Exploring a nanobody against a HicB-like antitoxin

Target, a HicB-like antitoxin domain-containing protein from Bacteroidota: MTITAIIEQGEDGWLVGQLKEFPAVIDQGKTVEELKQNLLAGLQFYLEVQADLTTQEYAGRTYTQESLVA

Starting nanobody: QVQLQESGGGLVQAGGSLRLSCTYSGQAIHQAFAGWFRQAPGKERETVATIYAIFDLTQYADAVKGRFTISRDNAKDTVYLEMNSLKPEDTAVYYCASFRSFSPTDSRANWGQGTQVTVSS

A model of the two together, with the target as the first chain:
Amino acid sequence: MTITAIIEQGEDGWLVGQLKEFPAVIDQGKTVEELKQNLLAGLQFYLEVQADLTTQEYAGRTYTQESLVA
Amino acid sequence: QVQLQESGGGLVQAGGSLRLSCTYSGQAIHQAFAGWFRQAPGKERETVATIYAIFDLTQYADAVKGRFTISRDNAKDTVYLEMNSLKPEDTAVYYCASFRSFSPTDSRANWGQGTQVTVSS
């Protein structure tokens, strides 16, 4: 699975980027490499929040968890 | 460098209402994500509500759906949490967070200091 950054030139020398596959993930950086790292860290945080919300839906219920490797 | 300041917490009776505010400051260029989180004593921090810049998409924890509303005012660089029909279970320190960083280790979140909300029965 490929995750794609859409990158534009922003204000004051900043680059602004958005993940194509996860449009809620937007960040900035002074270089392409910095921006890519920021977007990946932002994706991780976004996914952690989504996982927390999902787990909260199961509060008070009996369940198990299994890891999947793609 | 982004700094966040929460305000609006306090003591309120069950069934009451509070409005929390989170104001950004520093070298923020654009806020893509903001959220409210809470931590009660002896419990892990949990997500309460989030708002994303794209389409102003909002999400809520089941425990607060229909009672809490997250919103933002870009002109004031402020995110709000309007809390209605408060219950003693809502007692916690409430934190706002945004995702903006100039380094990989700081990019997980920018957190405020927290504001105490206490709901008495």
């Amino acid at each position: 699975m490929t995750i794609t950054a859409i990158i534009e030139q922003g204000e004051d020398g900043w680059l602004v980027g958005q993940l194509k596959e996860f449009p809620a993930v937007i960040d900035q950086g002074k270089t392409v490499e910095e921006l890519k790292q920021n977007l990946l860290a932002g994706l991780q945080f976004y996914l952690e929040v989504q996982a927390d919300l999902t787990t909260q839906e199961y509060a008070g219920r009996t369940y198990t968890q299994e890891s999947l490797v793609a | 460098q982004v700094q966040l300041q929460e305000s609006g917490g306090g003591l309120v009776q069950a069934g009451g209402s509070l409005r929390l505010s989170c104001t950004y400051s520093g070298q923020a260029i654009h806020q893509a994500f903001a959220g409210w989180f809470r931590q009660a004593p002896g419990k892990e921090r949990e997500t309460v509500a989030t708002i994303y810049a794209i389409f102003d998409l909002t999400q809520y924890a089941d425990a607060v759906k229909g009672r809490f509303t997250i919103s933002r005012d870009n002109a004031k660089d402020t995110v709000y949490l309007e809390m209605n029909s408060l219950k003693p279970e809502d007692t916690a320190v409430y934190y706002c967070a945004s995702f903006r960083s100039f380094s990989p280790t700081d990019s997980r979140a920018n957190w405020g200091q927290g504001t105490q909300v206490t709901v008495s029965s």

The target site spans strand residues including Trp14, Ile26, Asp27 and Gln28, a loop carrying Ala24, and a helical stretch from Glu34 to Glu57. Every structure and outcome here comes from computer prediction, with nothing measured at the bench. Numbering runs sequentially along each chain, without an antibody numbering scheme. Each round makes substitutions in the template, the best nanobody so far, which initially has no reliably modelled binding position.

Round 1. Q: Is predicted binding preserved in the I29M/F33W/F102H variant? A: No, it's reduced. These substitutions alter two CDR1 side chains and put a more polar ring in CDR3. Neither design docks convincingly, so contacts cannot explain the drop.

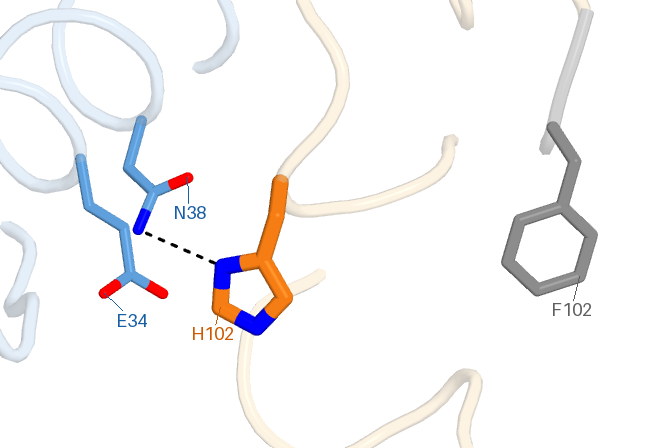
F102H near target Glu34 and Asn38, with the old binder overlaid on the new pose, the old side chain gray, the new orange and target residues blue. Each close-up shows one of several predicted models, with close polar atoms joined by dashes; the text goes by what most predictions agree on, which may be fewer bonds.

Round 2. Q: Following F33H/I54L/R108S, how does predicted binding compare with the template's? A: It is worse. CDR1 gains polarity, a CDR2 side chain changes shape and CDR3 loses a positive charge, but placement remains too uncertain to assign a cause.

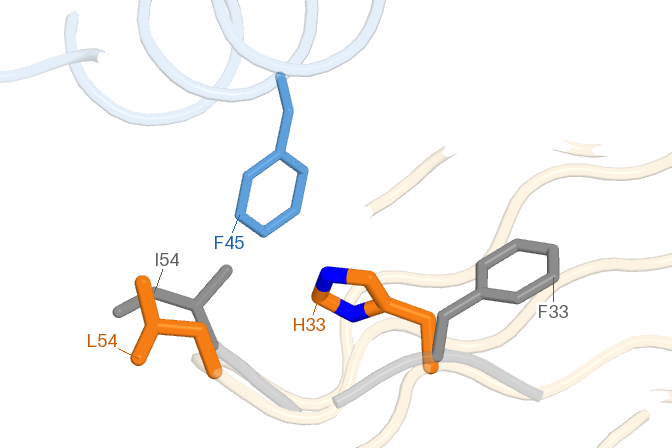
I54L and F33H near target Phe45, with the old binder overlaid on the new pose.

Round 3. Q: How does Y52F affect the computed favourability of binding? A: It is essentially unaffected. Removing this CDR2 hydroxyl leaves the docking unresolved, and the template stays.

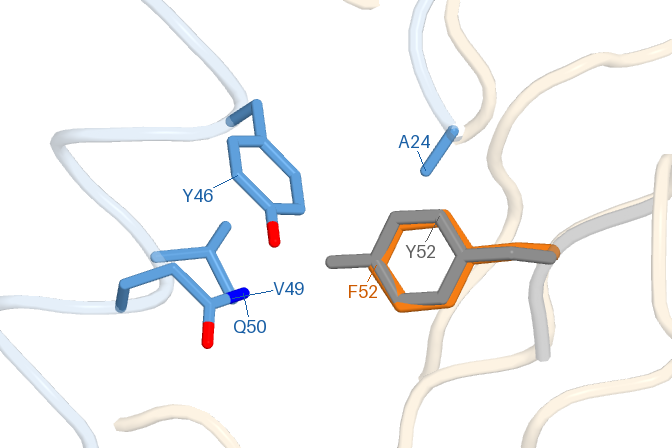
Y52F with target Ala24, Tyr46, Val49 and Gln50.

Round 4. Q: What happens to predicted binding if we go with R108N? A: It gets weaker. The starting nanobody seems to prefer long, charged arginine to asparagine at this CDR3 position, though no trustworthy contacts show why.

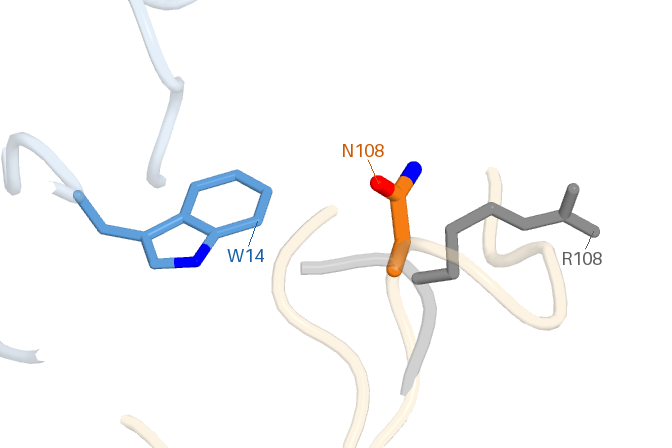
R108N near target Trp14, with the old binder overlaid on the new pose.

Round 5. Q: True or false: I29L/F33Y/S103T is predicted to outperform the template. A: False, it underperforms. These conservative CDR1 and CDR3 substitutions leave the complex ill defined, and their effects cannot be separated.

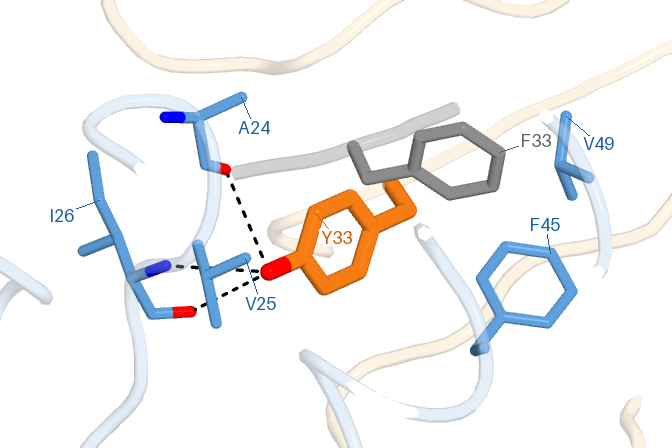
F33Y with target Ala24, Ile26, Phe45 and Val49.

Round 6. Q: How does F99Y/F102L/R108A fare in the predictions? A: It fares worse than the template. CDR3 gains a hydroxyl and loses a ring and a charge. Every variant replacing binder Arg108 has fallen behind, but again there is no dependable interface to inspect.

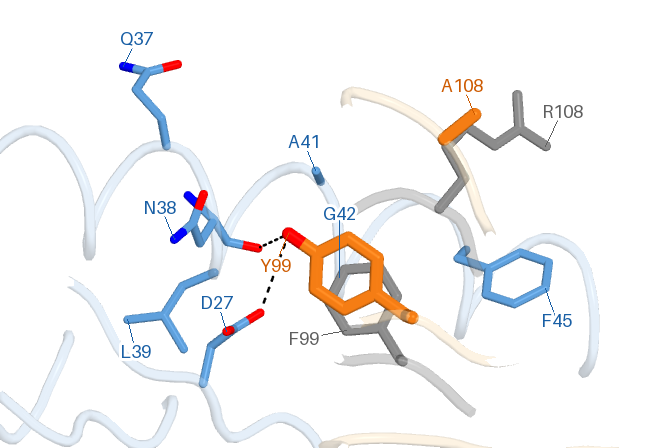
F99Y and R108A with target Asp27, Asn38 and Phe45.

Round 7. Q: Is predicted binding preserved in the T105G variant? A: Preserved and improved, making this the new template. The nanobody now docks credibly, yet its Gly105 has no consistent contact with the target. Glycine permits backbone angles that threonine resists, so it may let CDR3 adopt a more suitable shape.

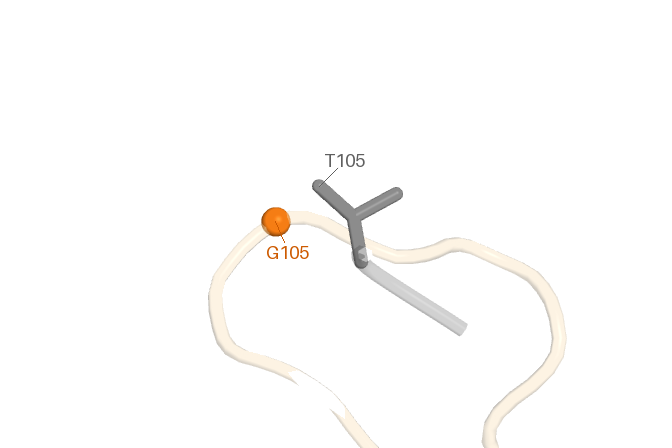
T105G, with the old binder overlaid on the new pose and no target residue close enough to draw.

Round 8. Q: Following Y52L/P104L, how does predicted binding compare with the template's? A: It is worse. In the template, CDR2's Tyr52 rests against target Ala24 and Tyr46 and hydrogen-bonds to Gln50, while CDR3's Pro104 grazes target Gln44. The variant loses its well-defined placement. Either the shorter side chain at 52 or the loss of proline's backbone constraint could be responsible.

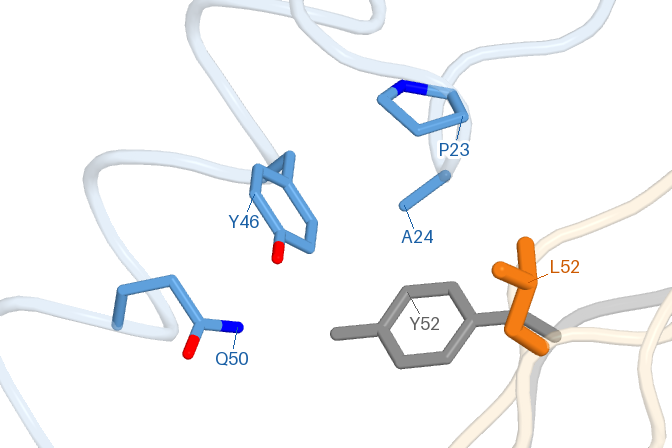
Y52L with target Pro23, Ala24, Tyr46 and Gln50.

Round 9. Q: How does Y52F/F99H/F102S affect the computed favourability of binding? A: It is about the same, so the template stays. Binder Phe52 keeps the packing but drops the hydrogen bond to target Gln50, and binder Ser102 gives up contact with target Phe45. Binder His99 retains phenylalanine's contacts with target Gly42 and Phe45, adding Ala41 and hydrogen bonds to Asp27 and the Asn38 backbone. Gains and losses may cancel.

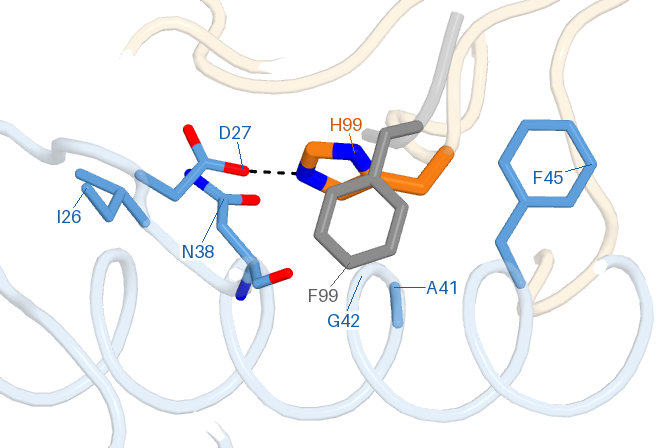
F99H with target Asp27, Asn38, Ala41 and Phe45, with the old binder overlaid on the new pose.

Round 10. Q: What happens to predicted binding if we go with I29K/A32S/F55D? A: It gets much weaker, and the docking becomes unreliable. In the template, CDR1's Ile29 and Ala32 lie against target Gln28 and Ile26 respectively, while CDR2's Phe55 has no stable target contact. Replacing three nonpolar side chains with charged or polar ones may disturb packing or loop shape, but none is singled out.

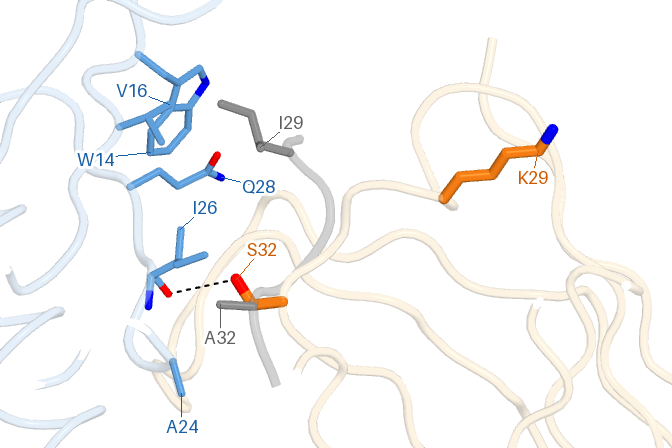
A32S and I29K with target Trp14, Ile26 and Gln28.

Round 11. Q: True or false: H30F/F99Q/S101T is predicted to outperform the template. A: True, and it becomes the template. Binder Phe30 brushes target Gln28, where histidine made no lasting contact. Binder Gln99 trades packing on target Gly42 and Phe45 for hydrogen bonds to Asp27 and the Ile26 backbone, while binder Thr101 loses serine's bond to target Asn38. Polar pairing with the strand plausibly helps, though the three substitutions share the credit.

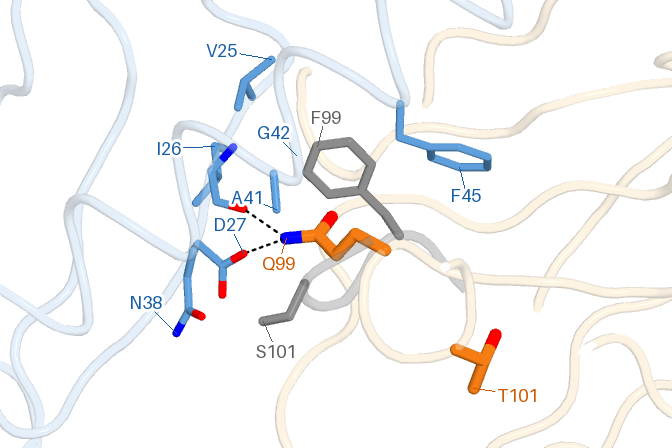
F99Q and S101T with target Ile26, Asp27, Asn38 and Phe45.

Round 12. Q: How does R100S fare in the predictions? A: It fares about equally, and the template is kept. CDR3's Arg100 forms a salt bridge with target Asp27, which serine does not replace. The bridge apparently adds little, perhaps because pairing charges means stripping water from them.

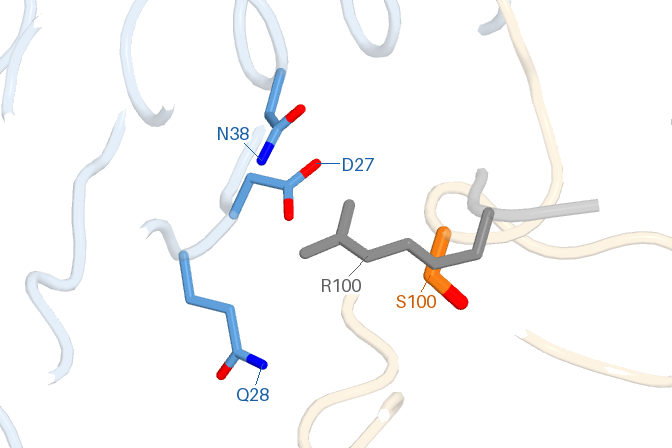
R100S with target Asp27, Gln28 and Asn38.

Round 13. Q: Is predicted binding preserved in the I29H/D106T/A109V variant? A: Preserved and greatly improved, giving a new template. Where isoleucine only skimmed target Trp14 and Gln28, binder His29 packs against both and hydrogen-bonds to Gln28, as befits a polar ring. Two previously unengaged CDR3 positions join in: Thr106 lightly touches target Asn38, and Val109 meets target Phe45.

The nanobody also shifts, bringing its Phe30 onto target Asp27 and Gln28 and its Thr101 onto target Trp14. It gives up Ala32's packing and Gln99's backbone bond with target Ile26, along with Arg100's salt bridge. The gain may reflect this whole rearrangement.

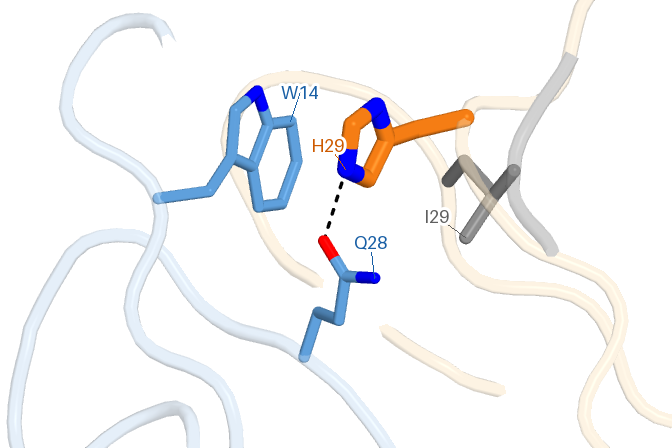
I29H with target Trp14 and Gln28.

Round 14. Q: Following Q99H, how does predicted binding compare with the template's? A: It is comparable, and Gln99 stays. Both binder side chains hydrogen-bond to target Asp27. Histidine adds contact with target Ala41, and binder Ser107 gains a bond to target Asn38, without evident benefit.

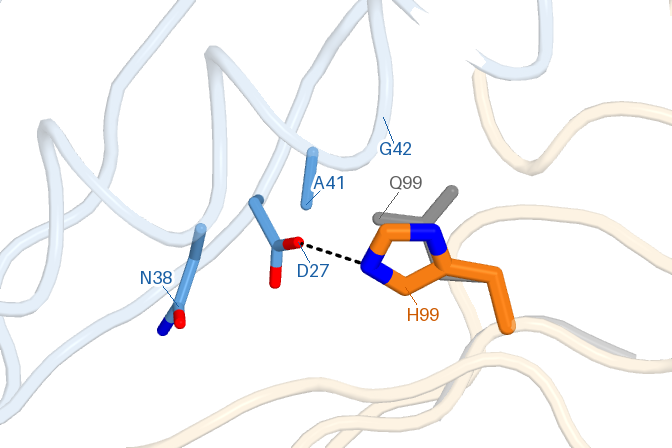
Q99H with target Asp27, Asn38, Ala41 and Gly42.

Round 15. Q: How does I54V affect the computed favourability of binding? A: It is practically unaffected, so Ile54 remains. Valine preserves this CDR2 contact with target Ala24 and also meets Ile26. Either branched hydrophobic side chain seems adequate.

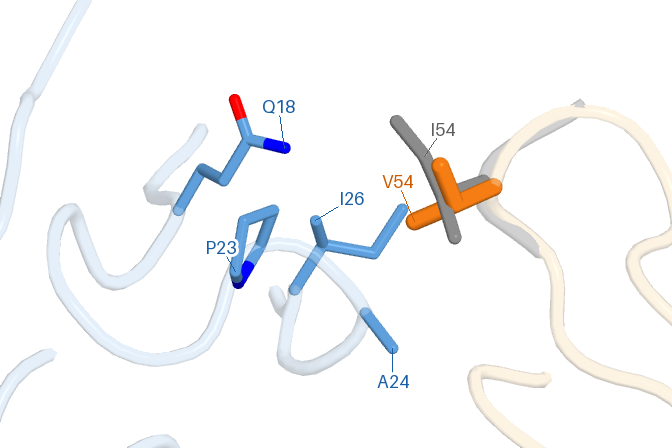
I54V with target Gln18, Pro23, Ala24 and Ile26.

Round 16. Q: What happens to predicted binding if we go with S103D? A: Nothing really, and the template stands. In CDR3, aspartate sits more fully against target Trp14 than serine does, but a carboxylate probably gains little from an aromatic neighbour.

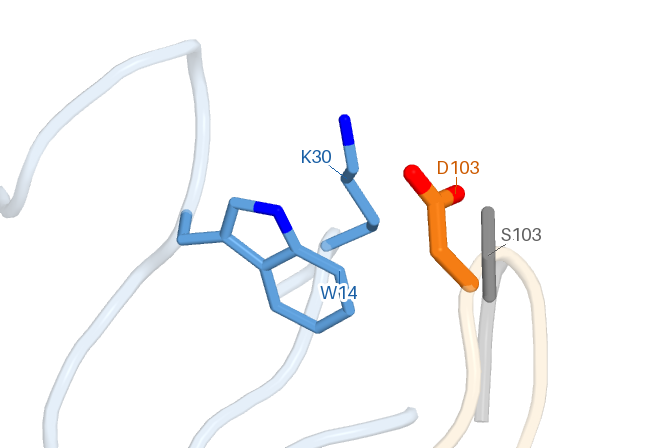
S103D with target Trp14 and Lys30.

Round 17. Q: True or false: A32L/A97F/T101V is predicted to outperform the template. A: False, it falls far behind. Binder Leu32 presses on target Ile26, which alanine only grazed, and binder Phe97 newly reaches target Phe45. Binder Val101 keeps target Trp14 and adds Gln28, but lacks threonine's hydroxyl and its hydrogen bond to Asp27. Leaving that carboxylate short of a partner, or crowding at 32 and 97, could outweigh the extra packing.

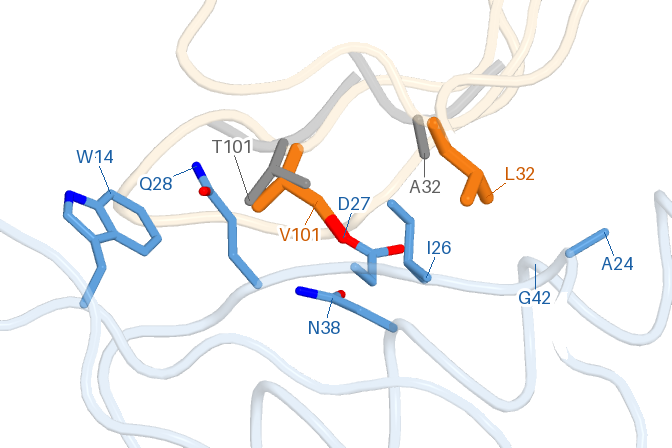
T101V and A32L with target Trp14, Ile26, Asp27 and Gln28.

Round 18. Q: How does A32S/Y52R fare in the predictions? A: It fares better and becomes the template. Binder Ser32, like alanine, just brushes target Ile26 and Asp27, so A32S alone need not explain round 10. Binder Arg52 keeps target Tyr46 but loses tyrosine's contacts with Ala24 and Gln50, and framework Phe37 leaves target Phe45. These contacts do not explain the gain, although a positive charge may suit this acidic target.

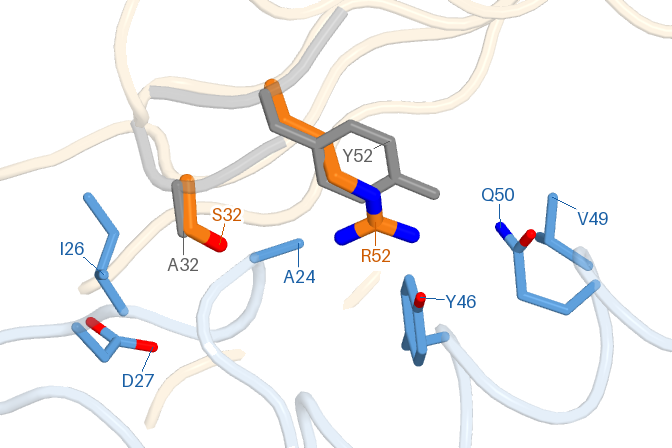
Y52R and A32S with target Ala24, Ile26, Asp27, Tyr46 and Gln50.

The best design carries I29H/H30F/A32S/Y52R/F99Q/S101T/T105G/D106T/A109V. It has a confidently modelled interface and is predicted to bind far better than the start.

Final nanobody: QVQLQESGGGLVQAGGSLRLSCTYSGQAHFQSFAGWFRQAPGKERETVATIRAIFDLTQYADAVKGRFTISRDNAKDTVYLEMNSLKPEDTAVYYCASQRTFSPGTSRVNWGQGTQVTVSS

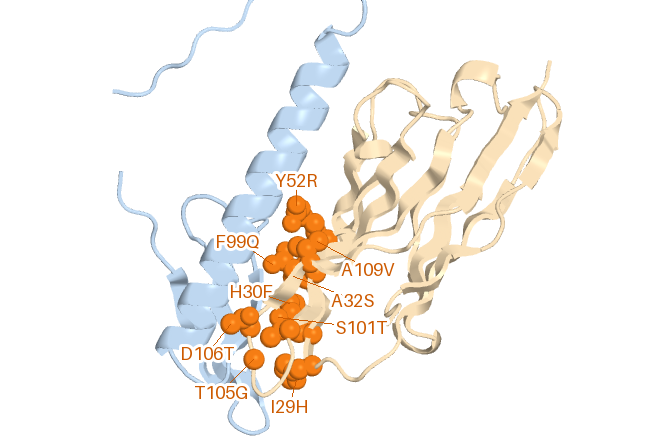
The whole final complex, with the target pale blue, the binder pale orange and side chains that differ from the start as orange spheres.

What does this target want from a binder? Along its strands, the predictions favor rings paired with hydrogen-bond donors. Binder His29 and Phe30 cover the target patch formed by Trp14, Ile26, Asp27 and Gln28, while the small hydroxyl-bearing binder residues Thr101 and Ser107 bond to target Asp27. Binder position 99 accepts glutamine or histidine, and 54 accepts isoleucine or valine beside target Ala24. Glycine at binder position 105 is the only substitution that helps when tested alone, probably through loop shape.

Along the helical face, the predictions favor hydrophobic cover for target Phe45 from binder Phe33, Val109 and Trp111, and for target Val49 from binder Phe37. Binder Arg52 lies against target Tyr46, binder Gln59 hydrogen-bonds to target Gln50, and framework Thr47 bonds to target Asp52 and Gln56. Framework Asp62 sits near target Glu57, a possible repulsion left untested.

The predictions disfavor combining bulk at binder positions 32 and 97 with loss of the hydroxyl at 101, and the combination that puts charges at 29 and 55. Replacing binder Arg108 also looks unfavorable, though only tested on the poorly defined starting complex. An added contact alone is no assurance of better predicted binding.